# Reading a minibinder's interface with a Tubby domain

The surface covered by this 71-residue minibinder was a largely hydrophobic helical patch, bordered by polar loop residues, on a Tubby C-terminal domain-containing protein from Oceanobacillus. Every structure and verdict here came from computation, with no affinity measured.

Target sequence: MTVYQYDRYINKRKKTEIYIENNKQGEVTGKYRNIWKMLQDIILKSVSSITYELTDSNQNLVAVTDDVTSLFSKKKIQVHYYDQSEWNTILVEETTFIDLGDVVTFTYENESYVIKKKPFKPAILHTNNLPIDEWKINFKNREVVFDLNTTYLDKEFLFLGILHAYYYDKN

Starting binder: SDKAFARRVFRRFGERRGNQRLLDMLDNASLEDVIIYAFATMTPDAQADAEAIFLEVDPEMEEEDEAERLN

Structure prediction before any mutation:
Amino acid sequence: MTVYQYDRYINKRKKTEIYIENNKQGEVTGKYRNIWKMLQDIILKSVSSITYELTDSNQNLVAVTDDVTSLFSKKKIQVHYYDQSEWNTILVEETTFIDLGDVVTFTYENESYVIKKKPFKPAILHTNNLPIDEWKINFKNREVVFDLNTTYLDKEFLFLGILHAYYYDKN
Amino acid sequence: SDKAFARRVFRRFGERRGNQRLLDMLDNASLEDVIIYAFATMTPDAQADAEAIFLEVDPEMEEEDEAERLN
């Protein structure tokens, strides 16, 4: 398991550096795609419409998460992810509670992923019914802890981008 | 803050279009009232101008502040 840490700021758009121990691995930054997204969030007292951009240690953009939730649906994001010298588009969807609470799903490279999250508990990413990743808030020090199975390090910014977009502003 | 940024965009917009009512509202009403007024009254052309101003300000966003107030 590889453990990443970064600060959880009140300003969800603030550029935030991501570390393994003392080694900077990248950055995540939030911005609004357009003014109307910002004004909507102001009125609704939310930050759900923020677009997040992730850069690697060389400051190359590697992931972008766009909120594409429609008017009457659960949260949906579209992720633009740079992998194997090309940009990939992944749709991430939340489904209705059936028996386990919120479930967020996506597929990449013919592999299905499921995120299970309960309020105030870690978000746990699964593939093939096996937990491979955990994302949690350490409320004592206002820090995010992102713990990833080393077998999946090549997808670190895909998984971090998705978990961040869904849970950075939530408990 | 997002509210401060939104006020800057609206002020520049009001100045550029000569919309004195909007400028007065920025000084005398809540930002939420300004936003509701904007949603209720702006023509498509005005909306496009506001968007253009947002893009001008957002890429050139003046920083400053972060160390003193928030963490």

The target's helix presented Ile35, Trp36, Met38, Leu39, Ile42 and Ile43, with Asn34 and Arg13 in loops nearby. Each candidate was made from the baseline, meaning the best design so far, and compared with it. Mutations always refer to the binder.

## The face of the target helix

The first candidate combined p.Phe5Asn in helix 1 with p.Phe54Ile in helix 4. Both rings had rested on target Met38, and Phe54 also met target Asn34 and Ile35. The pair was predicted to diminish binding greatly. No reliable bound arrangement emerged, perhaps because two aromatic surfaces had gone at once.

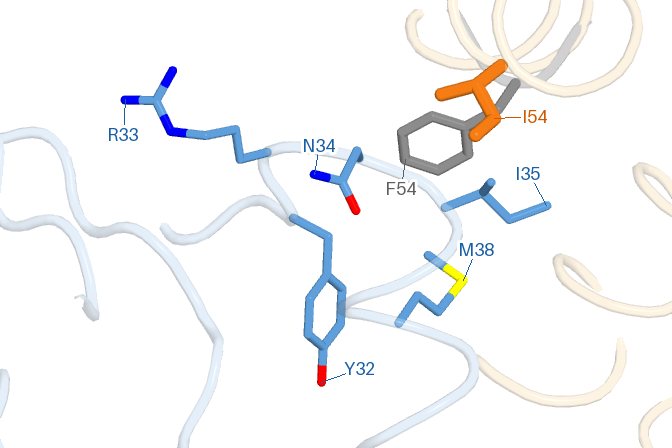
The p.Phe54Ile variant is overlaid on the baseline pose, with the old side chain gray, the new one orange, and target Tyr32, Arg33, Asn34, Ile35 and Met38 blue. Dashes in these pictures mark polar contacts in a single prediction; the discussion ignores those that don't recur across predictions.

Next came p.Ile35Phe and p.Glu51Leu. The binder's Ile35, in helix 3, had touched target Leu39, Ile42 and Ile43, while Glu51, in helix 4, lay against target Asn34 and hydrogen-bonded to the backbone of target Ile35. Predicted binding diminished sharply, and the binder's placement became uncertain. Crowding by the ring or leucine's inability to form that bond could have contributed.

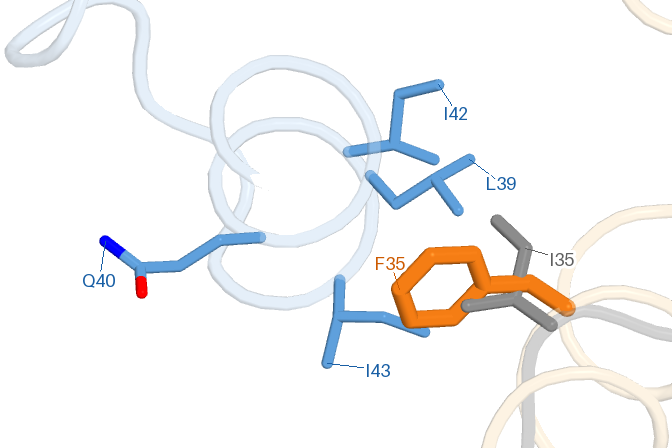
An overlay on the baseline pose shows p.Ile35Phe beside target Leu39, Gln40, Ile42 and Ile43.

The single mutation p.Phe54Asp replaced the ring covering target Asn34, Ile35 and Met38. It was predicted to diminish binding severely. No dependable contacts could be assigned, but a short, charged side chain probably made a poor substitute against isoleucine and methionine.

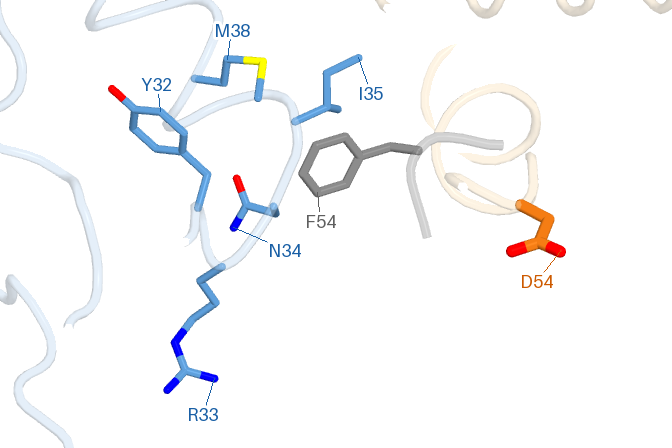
Target Tyr32, Asn34, Ile35 and Met38 appear with p.Phe54Asp, superimposed on the baseline pose.

At the same site, p.Phe54Met was paired with p.Met61Glu, at a helix 5 position without steady target contact. Modelled binding diminished, leaving the complex ill-defined. Methionine's flexible chain may not have replaced a flat ring despite being hydrophobic, although the two mutations were not separated.

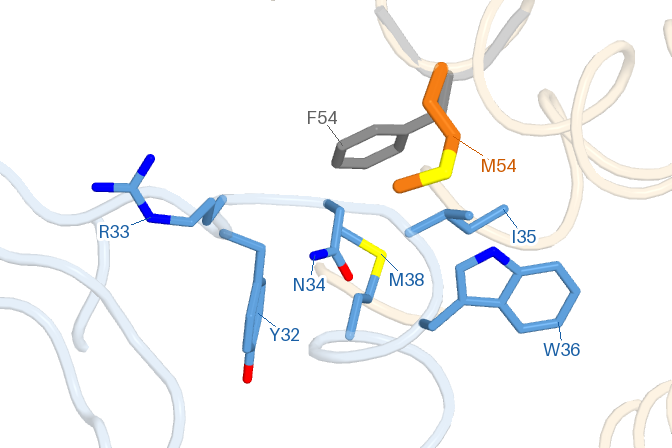
Laid over the baseline pose, p.Phe54Met is shown with target Asn34, Ile35, Trp36 and Met38.

## The rim of the patch

Another candidate carried p.Glu32Ile and p.Glu66Tyr. Glu32, in helix 3, had leaned on target Ile43, whereas Glu66, in helix 5, only grazed target Lys14. Together they were predicted to diminish binding. No trustworthy placement resulted, and the old contacts did not explain the loss.

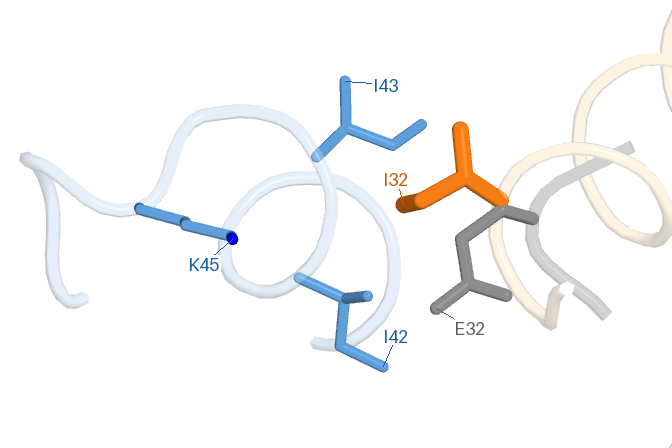
The mutation p.Glu32Ile is shown near target Ile42, Ile43 and Lys45.

In helix 1, p.Asp2Glu accompanied p.Ala6Glu. Asp2 had formed a salt bridge with target Arg13 and touched target Met38, and Ala6 had brushed target Met38, Leu39 and Ile42. The prediction was diminished binding, with the new contacts unresolved. Position 2 kept its charge, so the cost may have come from its longer reach or from the new charge facing hydrophobic residues at position 6.

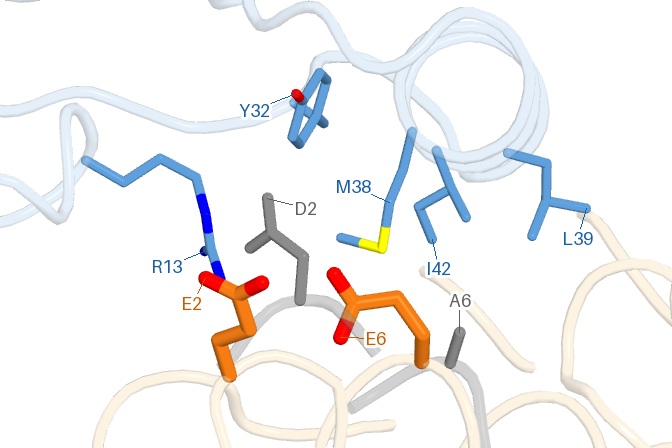
The overlaid mutations p.Asp2Glu and p.Ala6Glu appear with target Arg13, Met38, Leu39 and Ile42.

On its own, p.Asp2Ala removed the carboxylate that had paired with target Arg13. This was predicted to diminish binding. Although the bound geometry was uncertain, the result suggested that the salt bridge helped secure helix 1.

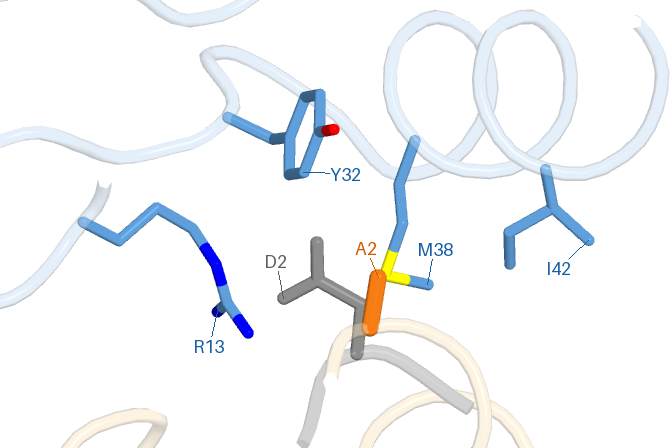
Target Arg13, Tyr32, Met38 and Ile42 are drawn around p.Asp2Ala.

## Aromatic contacts and the chain ends

The mutation p.Phe39Thr replaced a helix 3 ring lying against target Trp36 and Leu39, while p.Phe54Glu replaced the one over target Asn34, Ile35 and Met38. Computed binding diminished steeply, and no convincing complex formed. Lost hydrophobic surface at either site could have been responsible.

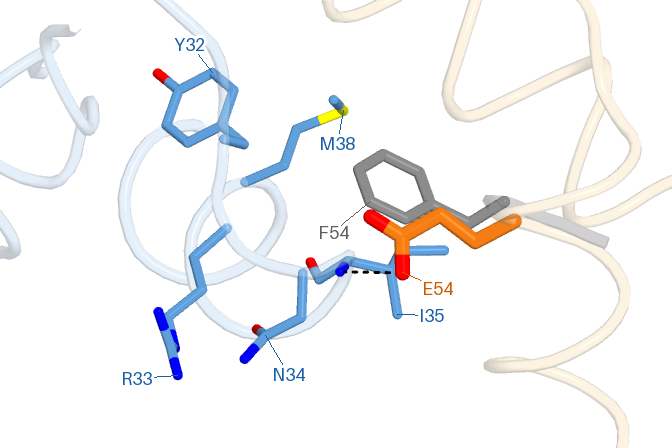
This view shows p.Phe54Glu with target Tyr32, Asn34, Ile35 and Met38.

A related candidate joined p.Phe39Val to p.Glu51Tyr, changing the partner of target Trp36 and Leu39 along with the residue bonded to the target's Ile35 backbone. It was predicted to diminish binding greatly. The contacts could not be read reliably, but valine may have been too small for one site, or tyrosine too bulky for the other.

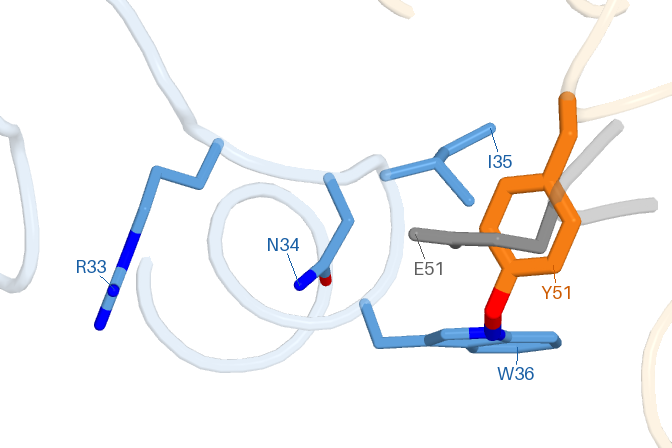
The mutation p.Glu51Tyr appears beside target Arg33, Asn34, Ile35 and Trp36.

At opposite ends of the binder, p.Asp2Gly removed the partner of target Arg13, and p.Asn71Ser altered a residue that scarcely reached target Arg142. Predicted binding diminished markedly, with no settled placement. Glycine could have loosened helix 1 besides losing the salt bridge, though a contribution from Ser71 was not excluded.

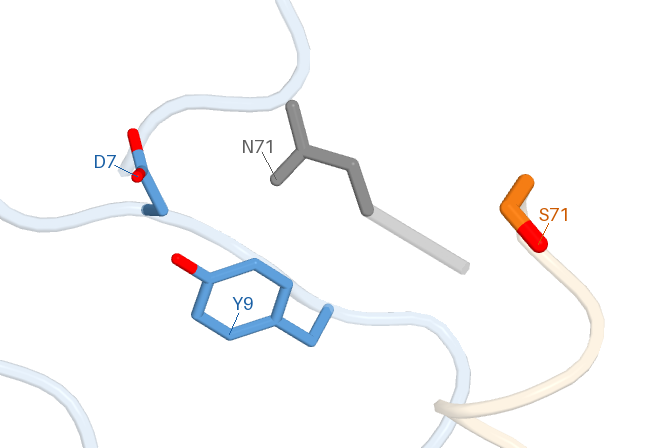
Superimposed on the baseline pose, p.Asn71Ser is shown with target Asp7 and Tyr9.

With p.Phe54Lys, a positive side chain replaced the ring against target Asn34, Ile35 and Met38. Binding was predicted to diminish, though less than with aspartate. The interface was uncertain, but lysine's longer hydrocarbon stem may have preserved some nonpolar contact.

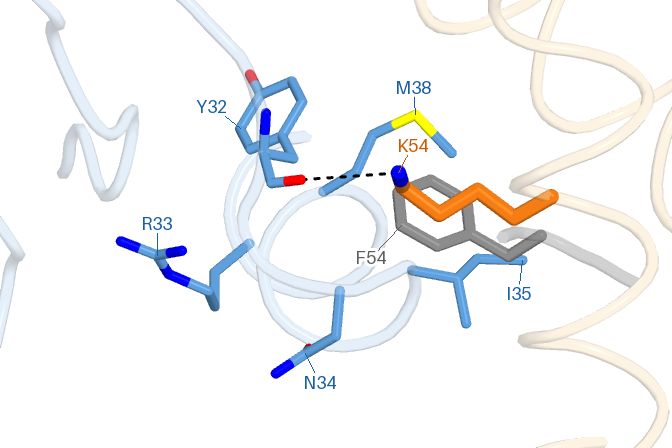
Target Tyr32, Asn34, Ile35 and Met38 frame p.Phe54Lys.

## Around target Trp36 and the start of its helix

The next candidate combined p.Ile36Leu and p.Met42Phe. Ile36, in helix 3, had only skimmed target Ile43, and the loop residue Met42 had rested on target Trp36. The pair was predicted to boost binding and became the baseline. Leu36 now packed against target Ile43, while Phe42 and the unchanged binder Ala38 both met target Trp36. Leucine's different branching may have improved its reach, and phenylalanine offered a broad surface for the indole ring. Neither mutation was tested alone.

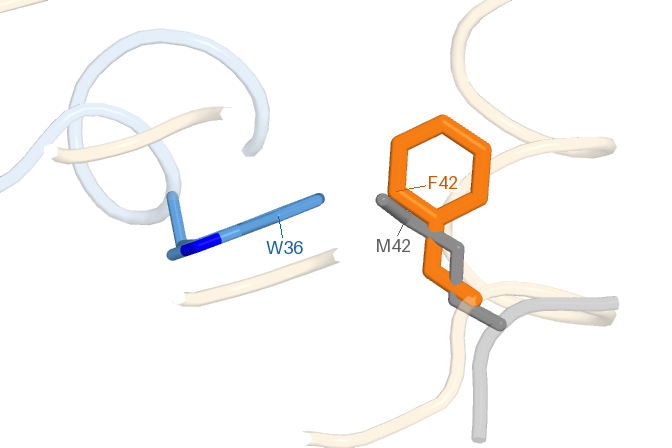
The mutation p.Met42Phe is drawn beside target Trp36.

On this background, p.Glu51Tyr alone replaced the glutamate touching target Asn34 and the backbone of target Ile35. Modelled binding diminished drastically. No reliable arrangement remained, and a rigid, bulky ring plausibly fitted poorly where the target helix began.

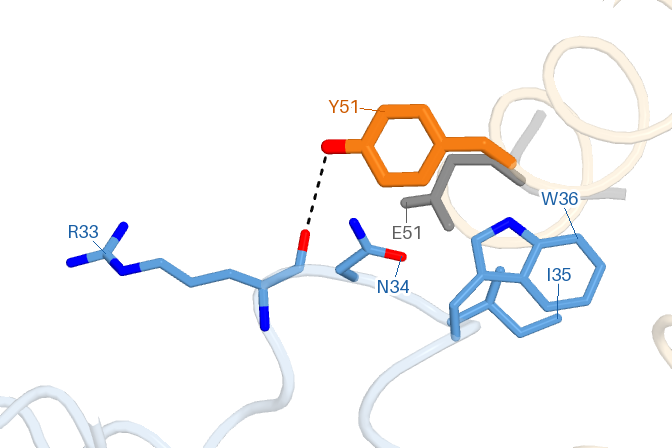
Target Arg33, Asn34, Ile35 and Trp36 are shown around p.Glu51Tyr.

The same glutamate was changed by p.Glu51Lys, together with p.Arg69Lys in helix 5. Arg69 had touched target Tyr9 and sat near the like charge of target Lys14. Predicted binding was essentially unchanged, so neither mutation was kept. Lys51 lacked the backbone hydrogen bond but contacted target Asn34 and Trp36. Lys69 formed a salt bridge with target Asp7 and touched target Tyr9 and Arg142. Target Trp36 also gained a backbone hydrogen bond with binder Gln47 and packing from binder Ala50. These gains may have offset the lost bond.

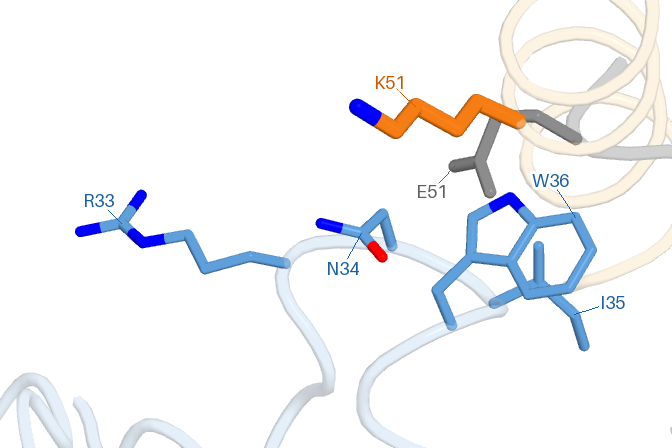
This close-up shows p.Glu51Lys with target Arg33, Asn34, Ile35 and Trp36.

Then p.Glu32Gln neutralized the residue against target Ile43, while p.Phe54Leu replaced the ring over target Asn34, Ile35 and Met38. The combination was predicted to diminish binding greatly, and its contacts were indeterminate. Leucine may have covered too little of the ring's site, but the effect of Gln32 was not isolated.

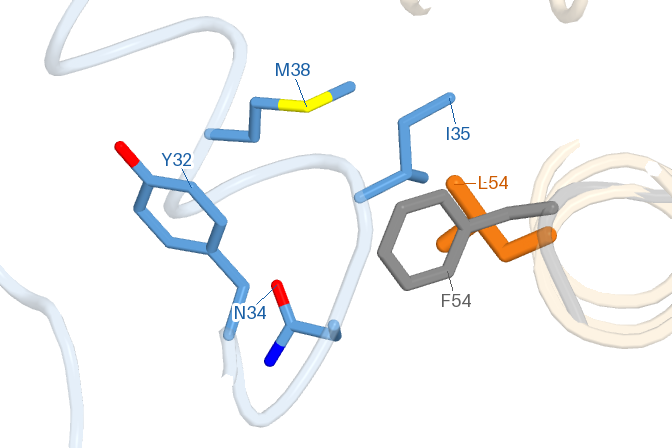
An overlay on the baseline pose places p.Phe54Leu beside target Tyr32, Asn34, Ile35 and Met38.

Another pairing, p.Phe5Leu with p.Glu51Asn, changed a contact with target Met38 and the glutamate beside target Asn34 and Ile35. It boosted predicted binding, and both mutations entered the baseline. Leu5 still met target Met38, while Asn51 kept the backbone hydrogen bond to target Ile35 and also packed against that residue. Binder Phe39 reached target Gln40, and binder Gln47 gained a backbone hydrogen bond with target Trp36. The smaller side chains may have let the surfaces settle closer, though their separate shares were unknown.

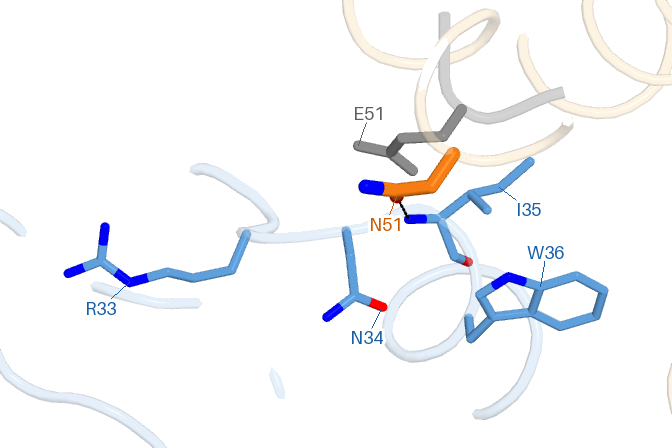
The mutation p.Glu51Asn is shown among target Arg33, Asn34, Ile35 and Trp36.

## The target's loop arginines

In helix 4, p.Leu55Tyr replaced a leucine that had made only glancing contact with target Arg33. This mutation was predicted to boost binding and was carried forward. Tyr55 lay against that arginine and hydrogen-bonded to its backbone, while binder Asn51 stopped packing against target Ile35. Tyrosine's longer reach and hydroxyl group probably suited this polar edge, outweighing the lost contact.

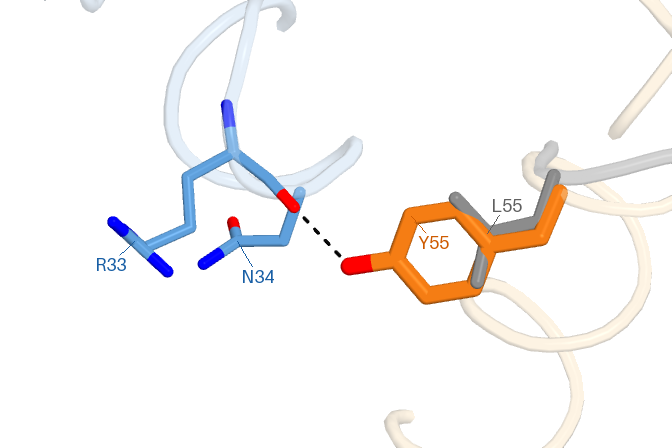
Target Arg33 and Asn34 appear beside p.Leu55Tyr.

In helix 1, p.Asp2Trp replaced the aspartate that paired with target Arg13 and by now touched both target Met38 and Ile42. Binding was predicted to diminish. Trp2 contacted all three and target Tyr32 as well, but could not form the salt bridge. Broader packing apparently did not repay the loss of charge pairing, consistent with the alanine result.

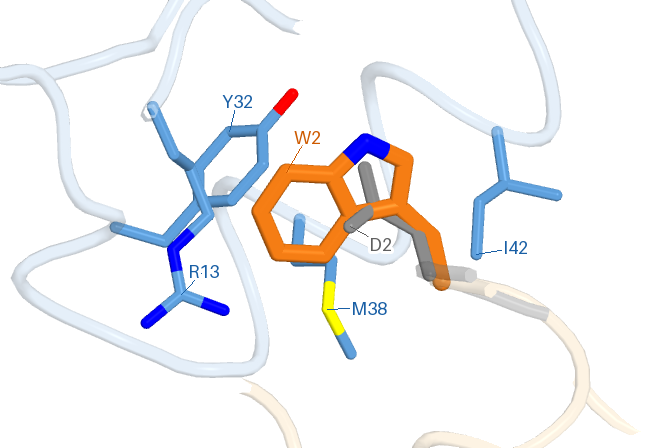
The mutation p.Asp2Trp is drawn with target Arg13, Tyr32, Met38 and Ile42.

## The interface as a whole

The best design carried p.Phe5Leu, p.Ile36Leu, p.Met42Phe, p.Glu51Asn and p.Leu55Tyr, which together were predicted to boost binding greatly over the start.

Its sequence: SDKALARRVFRRFGERRGNQRLLDMLDNASLEDVILYAFATFTPDAQADANAIFYEVDPEMEEEDEAERLN

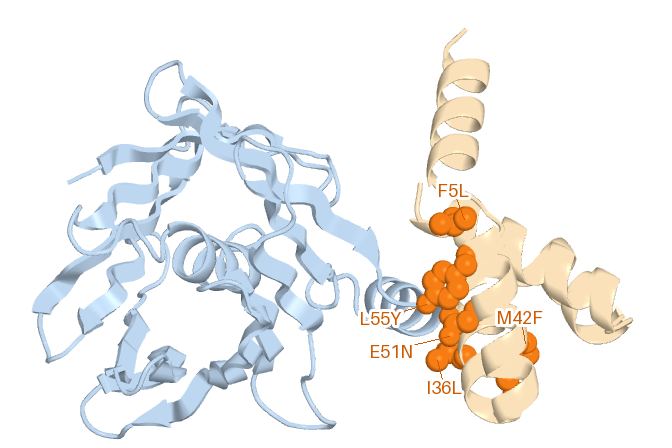
The whole complex shows the target in pale blue and the binder in pale orange, with side chains that differ from the start as orange spheres.

The predictions favored hydrophobic cover over the target helix. Binder Phe54 lay across target Tyr32, Asn34, Ile35 and Met38, and binder Phe39 and Phe42 met target Trp36. Aliphatic side chains filled in around them, with binder Leu5 on target Met38 and binder Ile35 and Leu36 on target Ile43. Of these positions, only 54 was tested singly.

At the edges, the predictions favored specific polar partners: Asp2 for target Arg13, a compact hydrogen-bonding residue such as Asn51 for the backbone of target Ile35, and Tyr55 for the backbone of target Arg33. They disfavored replacing the ring at binder position 54, most clearly with a charged residue, placing tyrosine at 51, or giving up the aspartate at 2, even for a side chain that touched more of the target.